# Mutating a minibinder against Crl

The starting design is a helical minibinder of 93 residues that finds no well-defined position on its target, the sigma factor-binding protein Crl from Aeromonadales. All structures here are modeled, and every effect on binding is a prediction drawn from them, not a measurement.

Target sequence: MSAEKVSHQKLLRVFTAIGPYLRSEQSTEQGYFFDCLAVCASAKVAPEKREFWGWWLELSPRGEQRFQFHYRLGYYDGEGRWQERDIPRKHEDEVARTLRDFYDKLASCLDELSLSAGPAPELGDKHLLSPA

Starting binder sequence: SRELRRRLQAALDRLSRKLQKLYERLAGEPDAAKKERLIREHQREVNKAYEVGKEEVARAGAGDDPEVKAIMTQIARRQLELRYLEAQVAAAQ

Modelled complex:
């Protein structure tokens, strides 16, 4: 077992390799931020009228080798700002699928580094990333 | 100013045409790595246009002009569109 703590820079490299989810400029040793625009609800309309629904996930350290995750669902409004919101029913499955797909990759990367993550208490007992 | 609005609108129109062409190129491109490069090239152009536009708006003191705000919002929405496309290419892997 390595006695060395996994560095912030190594975590940034590992998280970046998962896909285009990490917001590195907003991420620090106190919290890593990821997001995904999972669904374009109006793909047939002009770009200026399209809606993008998705998720935002924060991964925060809660011990030497443990992280806590918390996610939020929503969309980007007409001014390009994130708005936390219940996902429309027709998009729930795709948003959930992309979040689970990302998290499986994240958890695998953490496990390879002898790290782990668990849900924030705010998510309660039932959430999209509960173990199957 | 009317000249500022004209310049911003011209930039938006140009970005919109390039986005349409990007969609056509992506539809014909089977290689995910090439798709990602095409998207990132367009992202750099849109991001630069947004930053240049912000600086011009600030310099002109036009931040409260409704037409200027609308144009800048549309450029920002192009940034969101490209982030969506990038995620779609990644998910298809």
């Amino acid at each position: 077992m390595s006695a060395e703590k996994v560095s912030h820079q190594k975590l940034l490299r590992v998280f970046t390799a998962i896909g285009p989810y990490l917001r590195s400029e907003q991420s620090t040793e106190q919290g890593y931020f990821f997001d995904c625009l999972a669904v374009c609800a109006s793909a047939k309309v002009a770009p200026e009228k399209r809606e993008f629904w998705g998720w935002w996930l924060e991964l925060s350290p809660r011990g030497e080798q443990r992280f806590q995750f918390h996610y939020r669902l929503g969309y980007y409004d007409g001014e390009g700002r994130w708005q936390e919101r219940d996902i429309p029913r027709k998009h729930e499955d795709e948003v959930a699928r992309t979040l689970r797909d990302f998290y499986d990759k994240l958890a695998s990367c953490l496990d390879e580094l002898s790290l782990s993550a668990g849900p924030a208490p705010e998510l309660g007992d039932k959430h999209l990333l509960s173990p199957a | 100013s009317r000249e500022l609005r004209r310049r911003l609108q011209a930039a938006l129109d140009r970005l919109s045409r390039k986005l349409q062409k990007l969609y056509e190129r992506l539809a014909g491109e089977p290689d995910a790595a090439k798709k990602e490069r095409l998207i990132r090239e367009h992202q750099r152009e849109v991001n630069k246009a947004y930053e240049v536009g912000k600086e011009e708006v600030a310099r002109a003191g036009a931040g409260d002009d409704p037409e200027v705000k609308a144009i800048m919002t549309q450029i920002a929405r192009r940034q969101l569109e490209l982030r969506y496309l990038e995620a779609q290419v990644a998910a298809a892997q």

All mutations are in the binder. Each design is made from, and compared with, the best one so far, called the parent.

## Arg77Gln, Glu81Phe and Glu86Leu

Three charged residues on helix 3 change together, none with a reliably placed partner. After these mutations, the binder is predicted to bind tighter, and it becomes the parent.

Gln77 hydrogen-bonds to the backbone of Crl Glu48, Arg50, Gly78 and Gly80. Phe81 lies against Crl Pro47, Arg50 and Phe52, and Leu86 covers Crl Pro20. Uncharged side chains plausibly suit these backbone and nonpolar surfaces, though no single mutation can take the credit.

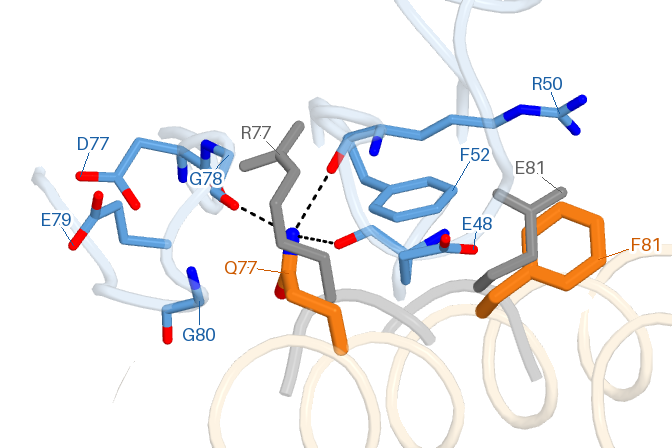
Arg77Gln and Glu81Phe near Crl Glu48, Arg50 and Phe52, with old side chains gray, new ones orange and target residues blue. Each close-up shows one of several predicted models, with close polar atoms joined by dashes; the text follows the consensus of the predictions, so the two can differ.

## Tyr23Glu

Tyr23, on helix 1, has no lasting contact with Crl. If Tyr23Glu is tested, it is expected to come out about level with the parent, which stays. Glu23 finds no partner either, and binder Gln77 and Arg83 lose some hydrogen bonds to the target backbone at no evident cost.

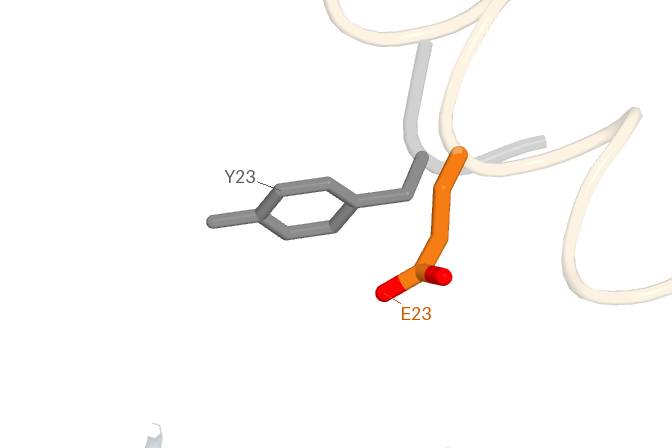
Tyr23Glu, with no target residue near enough to draw.

## Gln74Arg

Gln74, on helix 3, rests against Crl Glu48. Gln74Arg weakens predicted binding and is dropped. The arginine keeps that contact but brings a positive charge close to Crl Lys49, so repulsion is a likely cause.

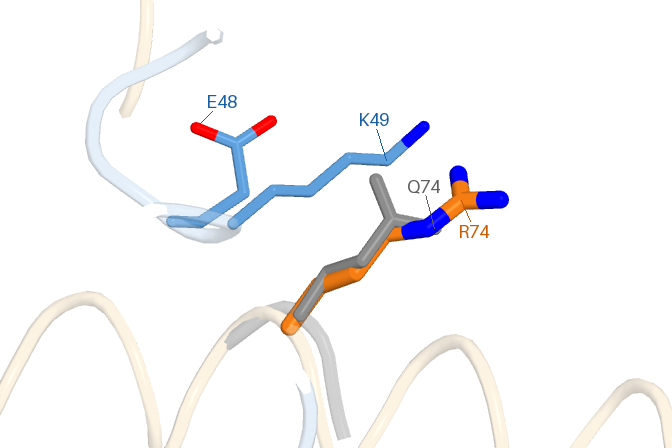
Gln74Arg beside Crl Glu48 and Lys49.

## Gln74Ile, Phe81Tyr and Leu86Lys

In the parent, Gln74 touches Crl Glu48, Phe81 meets Crl Pro47, Arg50 and Phe52, and Leu86 covers Crl Pro20. With all three mutated, the modeled binder appears to bind far less tightly and is set aside. It no longer has a dependable placement. Lysine may suit the nonpolar proline poorly, but this design cannot separate the three effects.

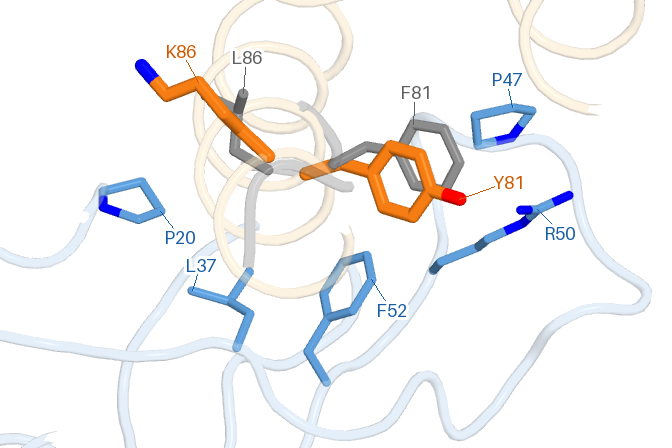
Phe81Tyr and Leu86Lys laid onto the parent's pose, near Crl Pro20, Pro47, Arg50 and Phe52.

## Leu86Phe

Here Leu86, the residue over Crl Pro20, changes alone. The variant's computed affinity sinks far below the parent's, so leucine stays. The binder's position becomes uncertain, suggesting that nonpolar character is not enough and that a rigid ring fits this spot badly.

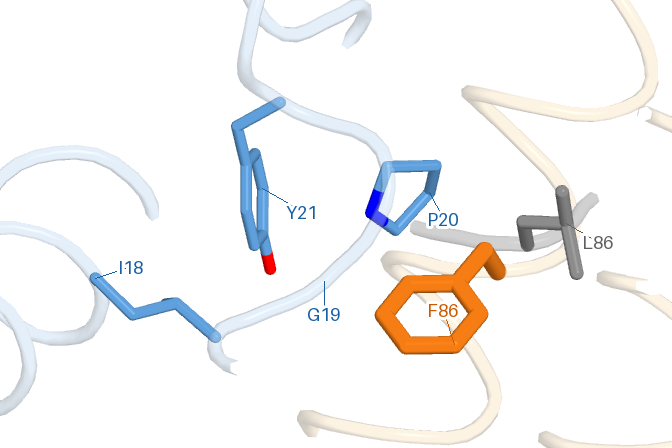
Leu86Phe near Crl Ile18, Gly19, Pro20 and Tyr21.

## Leu80Met

Leu80, on helix 3, sits against Crl Leu37, Tyr76 and Gly80. After Leu80Met, the binder is predicted to bind much more loosely, and the parent stands. No clear binding mode remains. The longer methionine may not fit the space that leucine occupies.

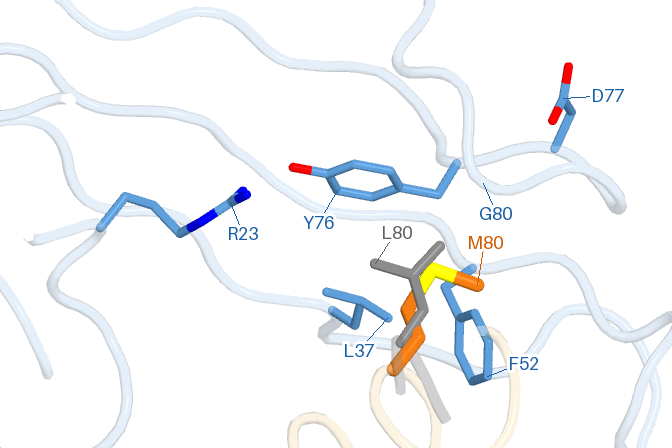
Leu80Met among Crl Leu37, Phe52, Tyr76 and Gly80.

## Arg40Tyr

Arg40, on helix 2, only grazes Crl Pro20. Arg40Tyr is expected to come out roughly even with the parent and is not kept. Tyrosine makes the same marginal contact, so this position probably contributes little.

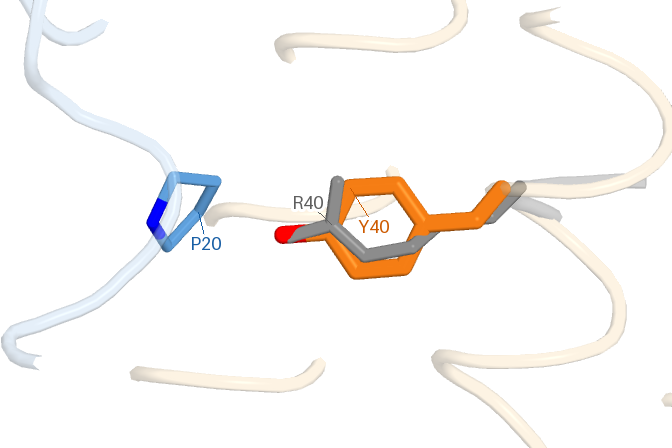
Arg40Tyr near Crl Pro20.

## Thr73Val, Ala87Gly and Ala90Ile

Along helix 3, Thr73 touches Crl Glu79, Ala87 brushes Crl Pro20, Cys36 and Leu37, and Ala90 rests on Crl Pro20. Together, the mutations greatly weaken predicted binding and are discarded. The binder has no settled position. Glycine could destabilize the helix, isoleucine could crowd the proline, or valine could suit the glutamate poorly, but none is tested alone.

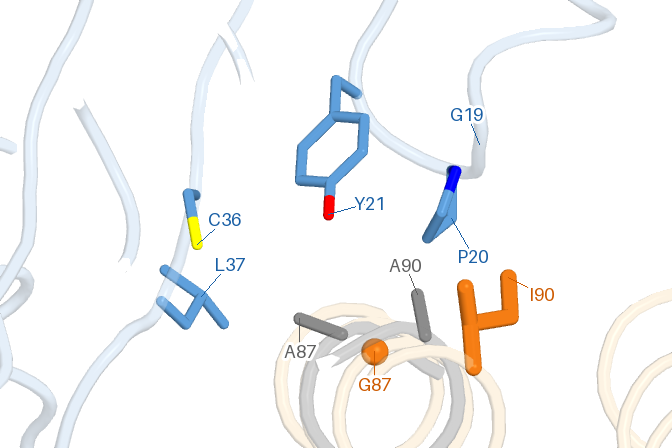
Ala90Ile and Ala87Gly near Crl Pro20, Cys36 and Leu37.

## Phe81Tyr

Phe81, which lies against Crl Pro47, Arg50 and Phe52, now changes by itself. With Phe81Tyr, the modeled binder appears to bind about as tightly, and phenylalanine stays. Tyrosine keeps the ring contacts and adds a hydrogen bond to Crl Arg50 without clear benefit. The earlier loss in the triple mutant containing it therefore probably involves Gln74Ile, Leu86Lys or both.

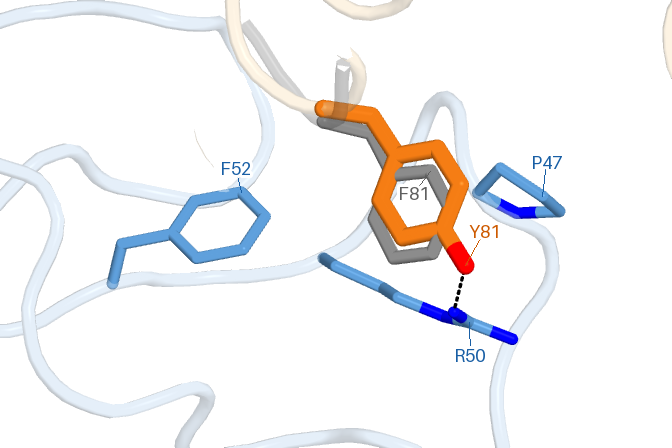
Phe81Tyr against Crl Pro47, Arg50 and Phe52.

## Tyr84Phe

Tyr84, on helix 3, spans the Crl strand residues Leu37, Val39, Cys40 and Phe52. The Tyr84Phe variant's predicted affinity falls below the parent's, so tyrosine remains. Phenylalanine touches the same residues. The hydroxyl seems to matter, but the contacts do not show why.

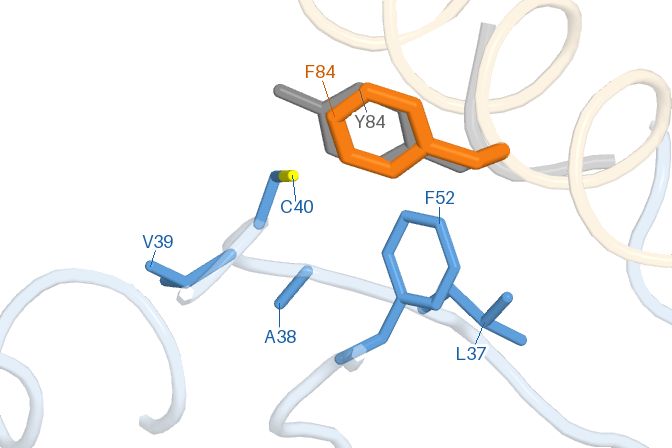
Tyr84Phe over Crl Leu37, Val39, Cys40 and Phe52.

## Arg83His

Arg83, on helix 3, forms a salt bridge with Crl Asp35 and hydrogen-bonds to the backbone of Crl Pro20 and Tyr21, while lying against the like-charged Crl Arg23. After Arg83His, predicted binding is far looser, and the mutation is dropped. The binder cannot be placed reliably. Histidine, shorter and mostly neutral, probably cannot sustain this polar network.

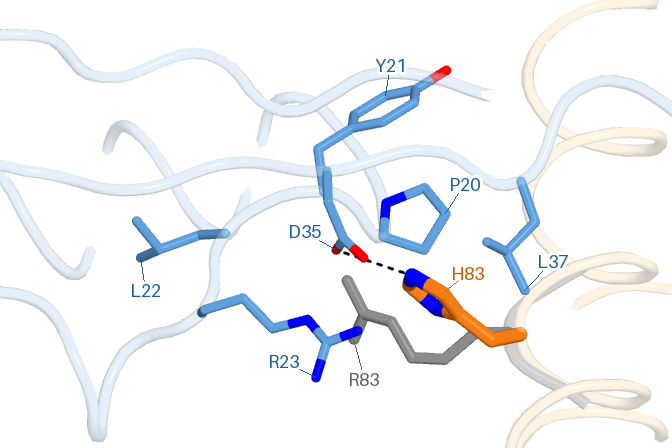
Arg83His near Crl Pro20, Tyr21, Arg23 and Asp35.

## Arg83Asn

The same arginine, linking Crl Asp35 and the nearby loop backbone, becomes asparagine. This design is expected to come out far behind the parent, so Arg83 stays. Again no definite placement emerges. Asparagine can donate hydrogen bonds, which suggests that arginine's reach, charge or both are what count.

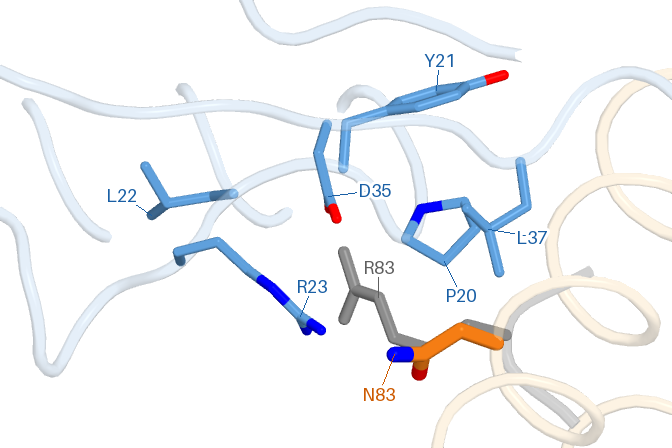
Arg83Asn near Crl Pro20, Tyr21, Arg23 and Asp35.

## Arg78Leu

Arg78, on helix 3, makes a salt bridge with Crl Glu48. Arg78Leu greatly strengthens predicted binding, and this design becomes the parent.

Leu78 nestles against Crl Pro47 and Glu48. On binder helix 1, Leu12 now touches that glutamate and Ser16 hydrogen-bonds to it, while binder Arg83 loses its bond to the Crl Pro20 backbone. Leucine may let the target loop settle against both helices, a fit apparently worth more than the salt bridge.

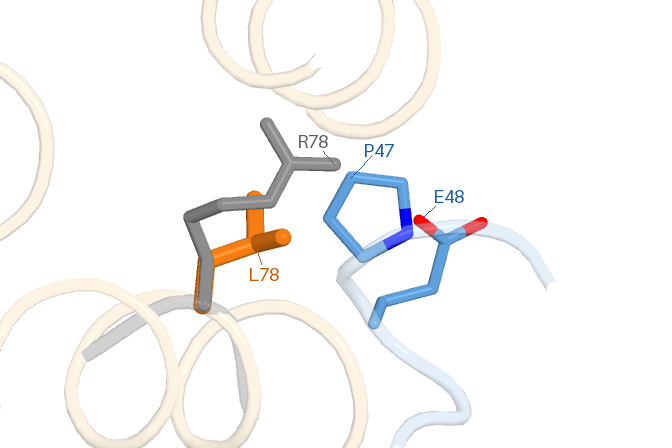
Arg78Leu beside Crl Pro47 and Glu48.

## Leu19Val

Leu19, on helix 1, contacts Crl Pro47. With Leu19Val, the modeled binder appears to hold about as tightly, and the parent is unchanged. Valine still reaches the proline, so a smaller nonpolar side chain seems sufficient.

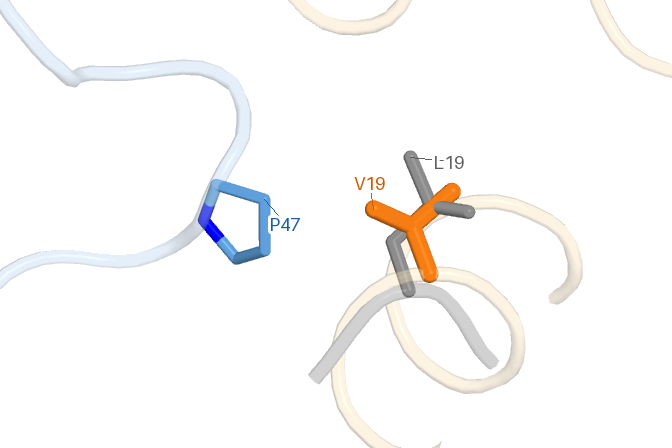
Leu19Val beside Crl Pro47.

## Tyr23Glu on the Leu78 parent

Tyr23 still has no consistent partner on Crl. The Tyr23Glu variant's predicted affinity rises above the parent's, and the mutation is carried forward.

Glu23 now forms a salt bridge with Crl Arg50, and binder Gln20 gains contact with Crl Pro47. The same mutation makes little difference before Arg78Leu, so helix 1 probably has to engage the target loop before this charge pair can form.

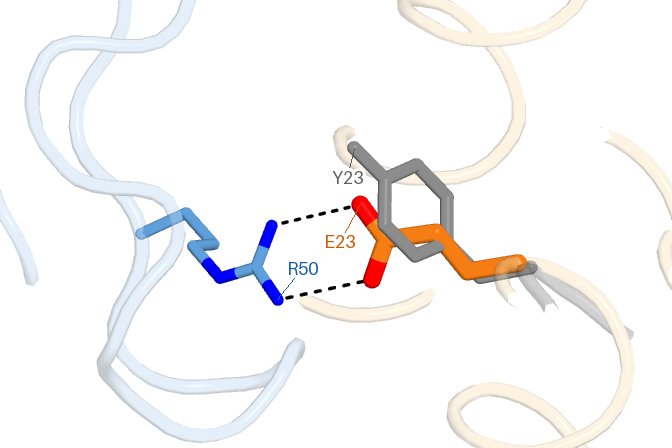
Tyr23Glu beside Crl Arg50.

## Phe81Trp

Phe81 still sits against Crl Pro47, Arg50 and Phe52. After Phe81Trp, the binder is predicted to bind more loosely, so the parent stands. Tryptophan meets the same residues, and binder Gln77 gains a hydrogen bond to the Crl Asp77 backbone. These contacts do not explain the loss, though the larger ring may fit less comfortably than phenylalanine or tyrosine.

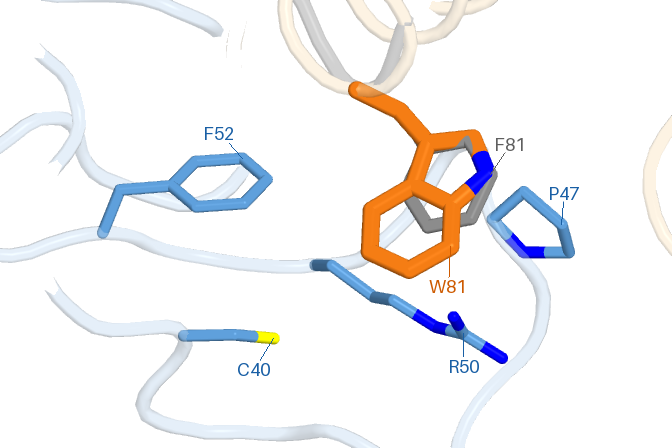
Phe81Trp among Crl Cys40, Pro47, Arg50 and Phe52.

## Ala90Val

Ala90 rests on Crl Pro20 near the end of helix 3. If tested, Ala90Val is expected to come out about level with the parent, and it is not adopted. Valine keeps the contact, and binder Arg83 regains its hydrogen bond to that proline's backbone. There seems to be room for a little extra bulk.

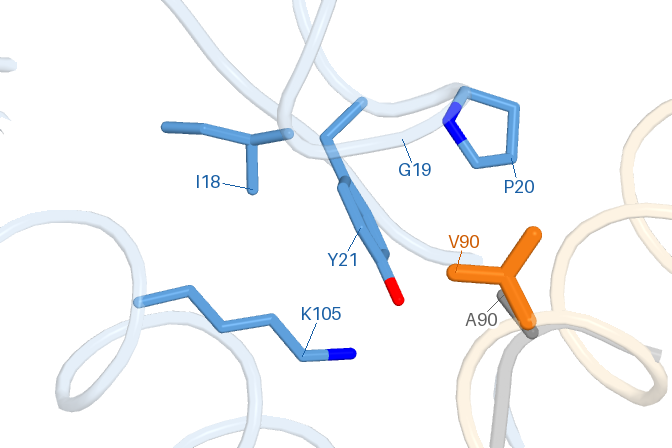
Ala90Val near Crl Gly19, Pro20, Tyr21 and Lys105.

## Leu80Asp

Leu80 contacts Crl Leu37, Tyr76 and Gly80. Leu80Asp leaves predicted binding about as it is, and leucine stays.

Aspartate touches only Crl Leu37. Binder Phe81 loses Crl Phe52 and binder Ala90 loses Crl Pro20, while binder Arg83 recovers its bond to that proline's backbone. The contacts do not explain this tolerance. Set beside methionine, it hints that length matters more than hydrophobicity here, although the two mutations have different parents.

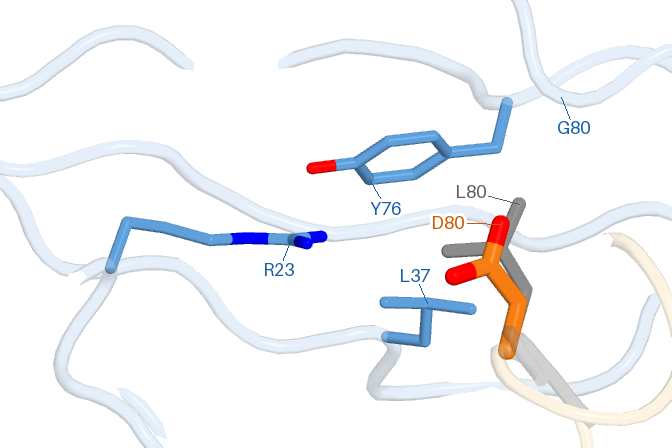
Leu80Asp near Crl Arg23, Leu37, Tyr76 and Gly80.

## Ser16Arg

Ser16, on helix 1, hydrogen-bonds to Crl Glu48. The Ser16Arg variant's computed affinity stays close to the parent's, and serine is retained. Arginine lies along Crl Ala46 and Glu48 and forms a salt bridge with the latter, probably trading one polar interaction for another of similar worth.

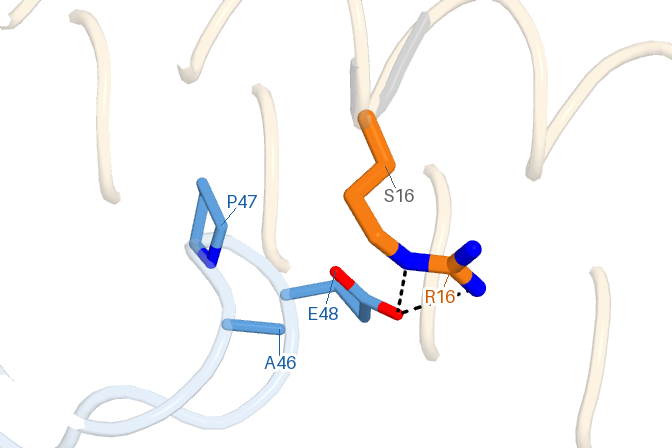
Ser16Arg beside Crl Ala46, Pro47 and Glu48.

## The final design and what Crl favors

The best design carries Tyr23Glu, Arg77Gln, Arg78Leu, Glu81Phe and Glu86Leu. It is predicted to bind far better than the start, with a well-defined interface.

Final binder sequence: SRELRRRLQAALDRLSRKLQKLEERLAGEPDAAKKERLIREHQREVNKAYEVGKEEVARAGAGDDPEVKAIMTQIAQLQLFLRYLLAQVAAAQ

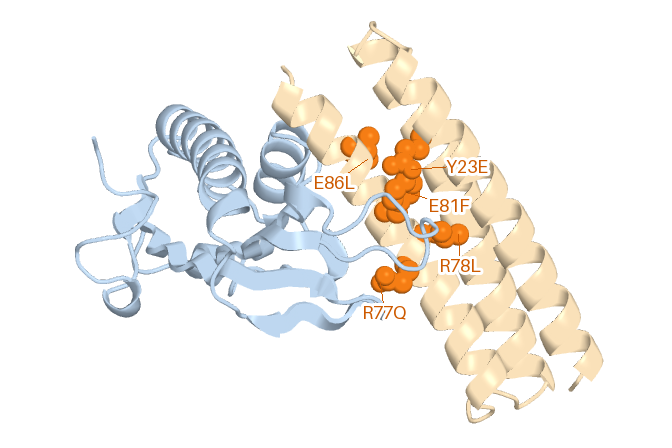
The final complex, with Crl pale blue, the binder pale orange and side chains that differ from the start as orange spheres.

The predictions favor an interface carried by binder helix 3. Its polar anchors are Arg83, which reaches Crl Asp35 and the backbone of Crl Tyr21 and Leu22, and Gln77, which bonds to the backbone of Crl Arg50, Gly78 and Gly80. For packing, they favor leucine at 78 against Crl Pro47 and Glu48, phenylalanine or tyrosine at 81, tyrosine at 84 over the target's strands, and leucine at 86 on Crl Pro20. With Leu78 present, glutamate at 23 adds a salt bridge from helix 1 to Crl Arg50.

Binder positions 16, 19, 40 and 90 each tolerate the single substitution tried, and 80 accepts aspartate. The predictions argue against shorter, neutral residues at 83, bulky rings such as tryptophan at 81 or phenylalanine at 86, methionine at 80, loss of the hydroxyl at 84, and arginine at 74 or 78.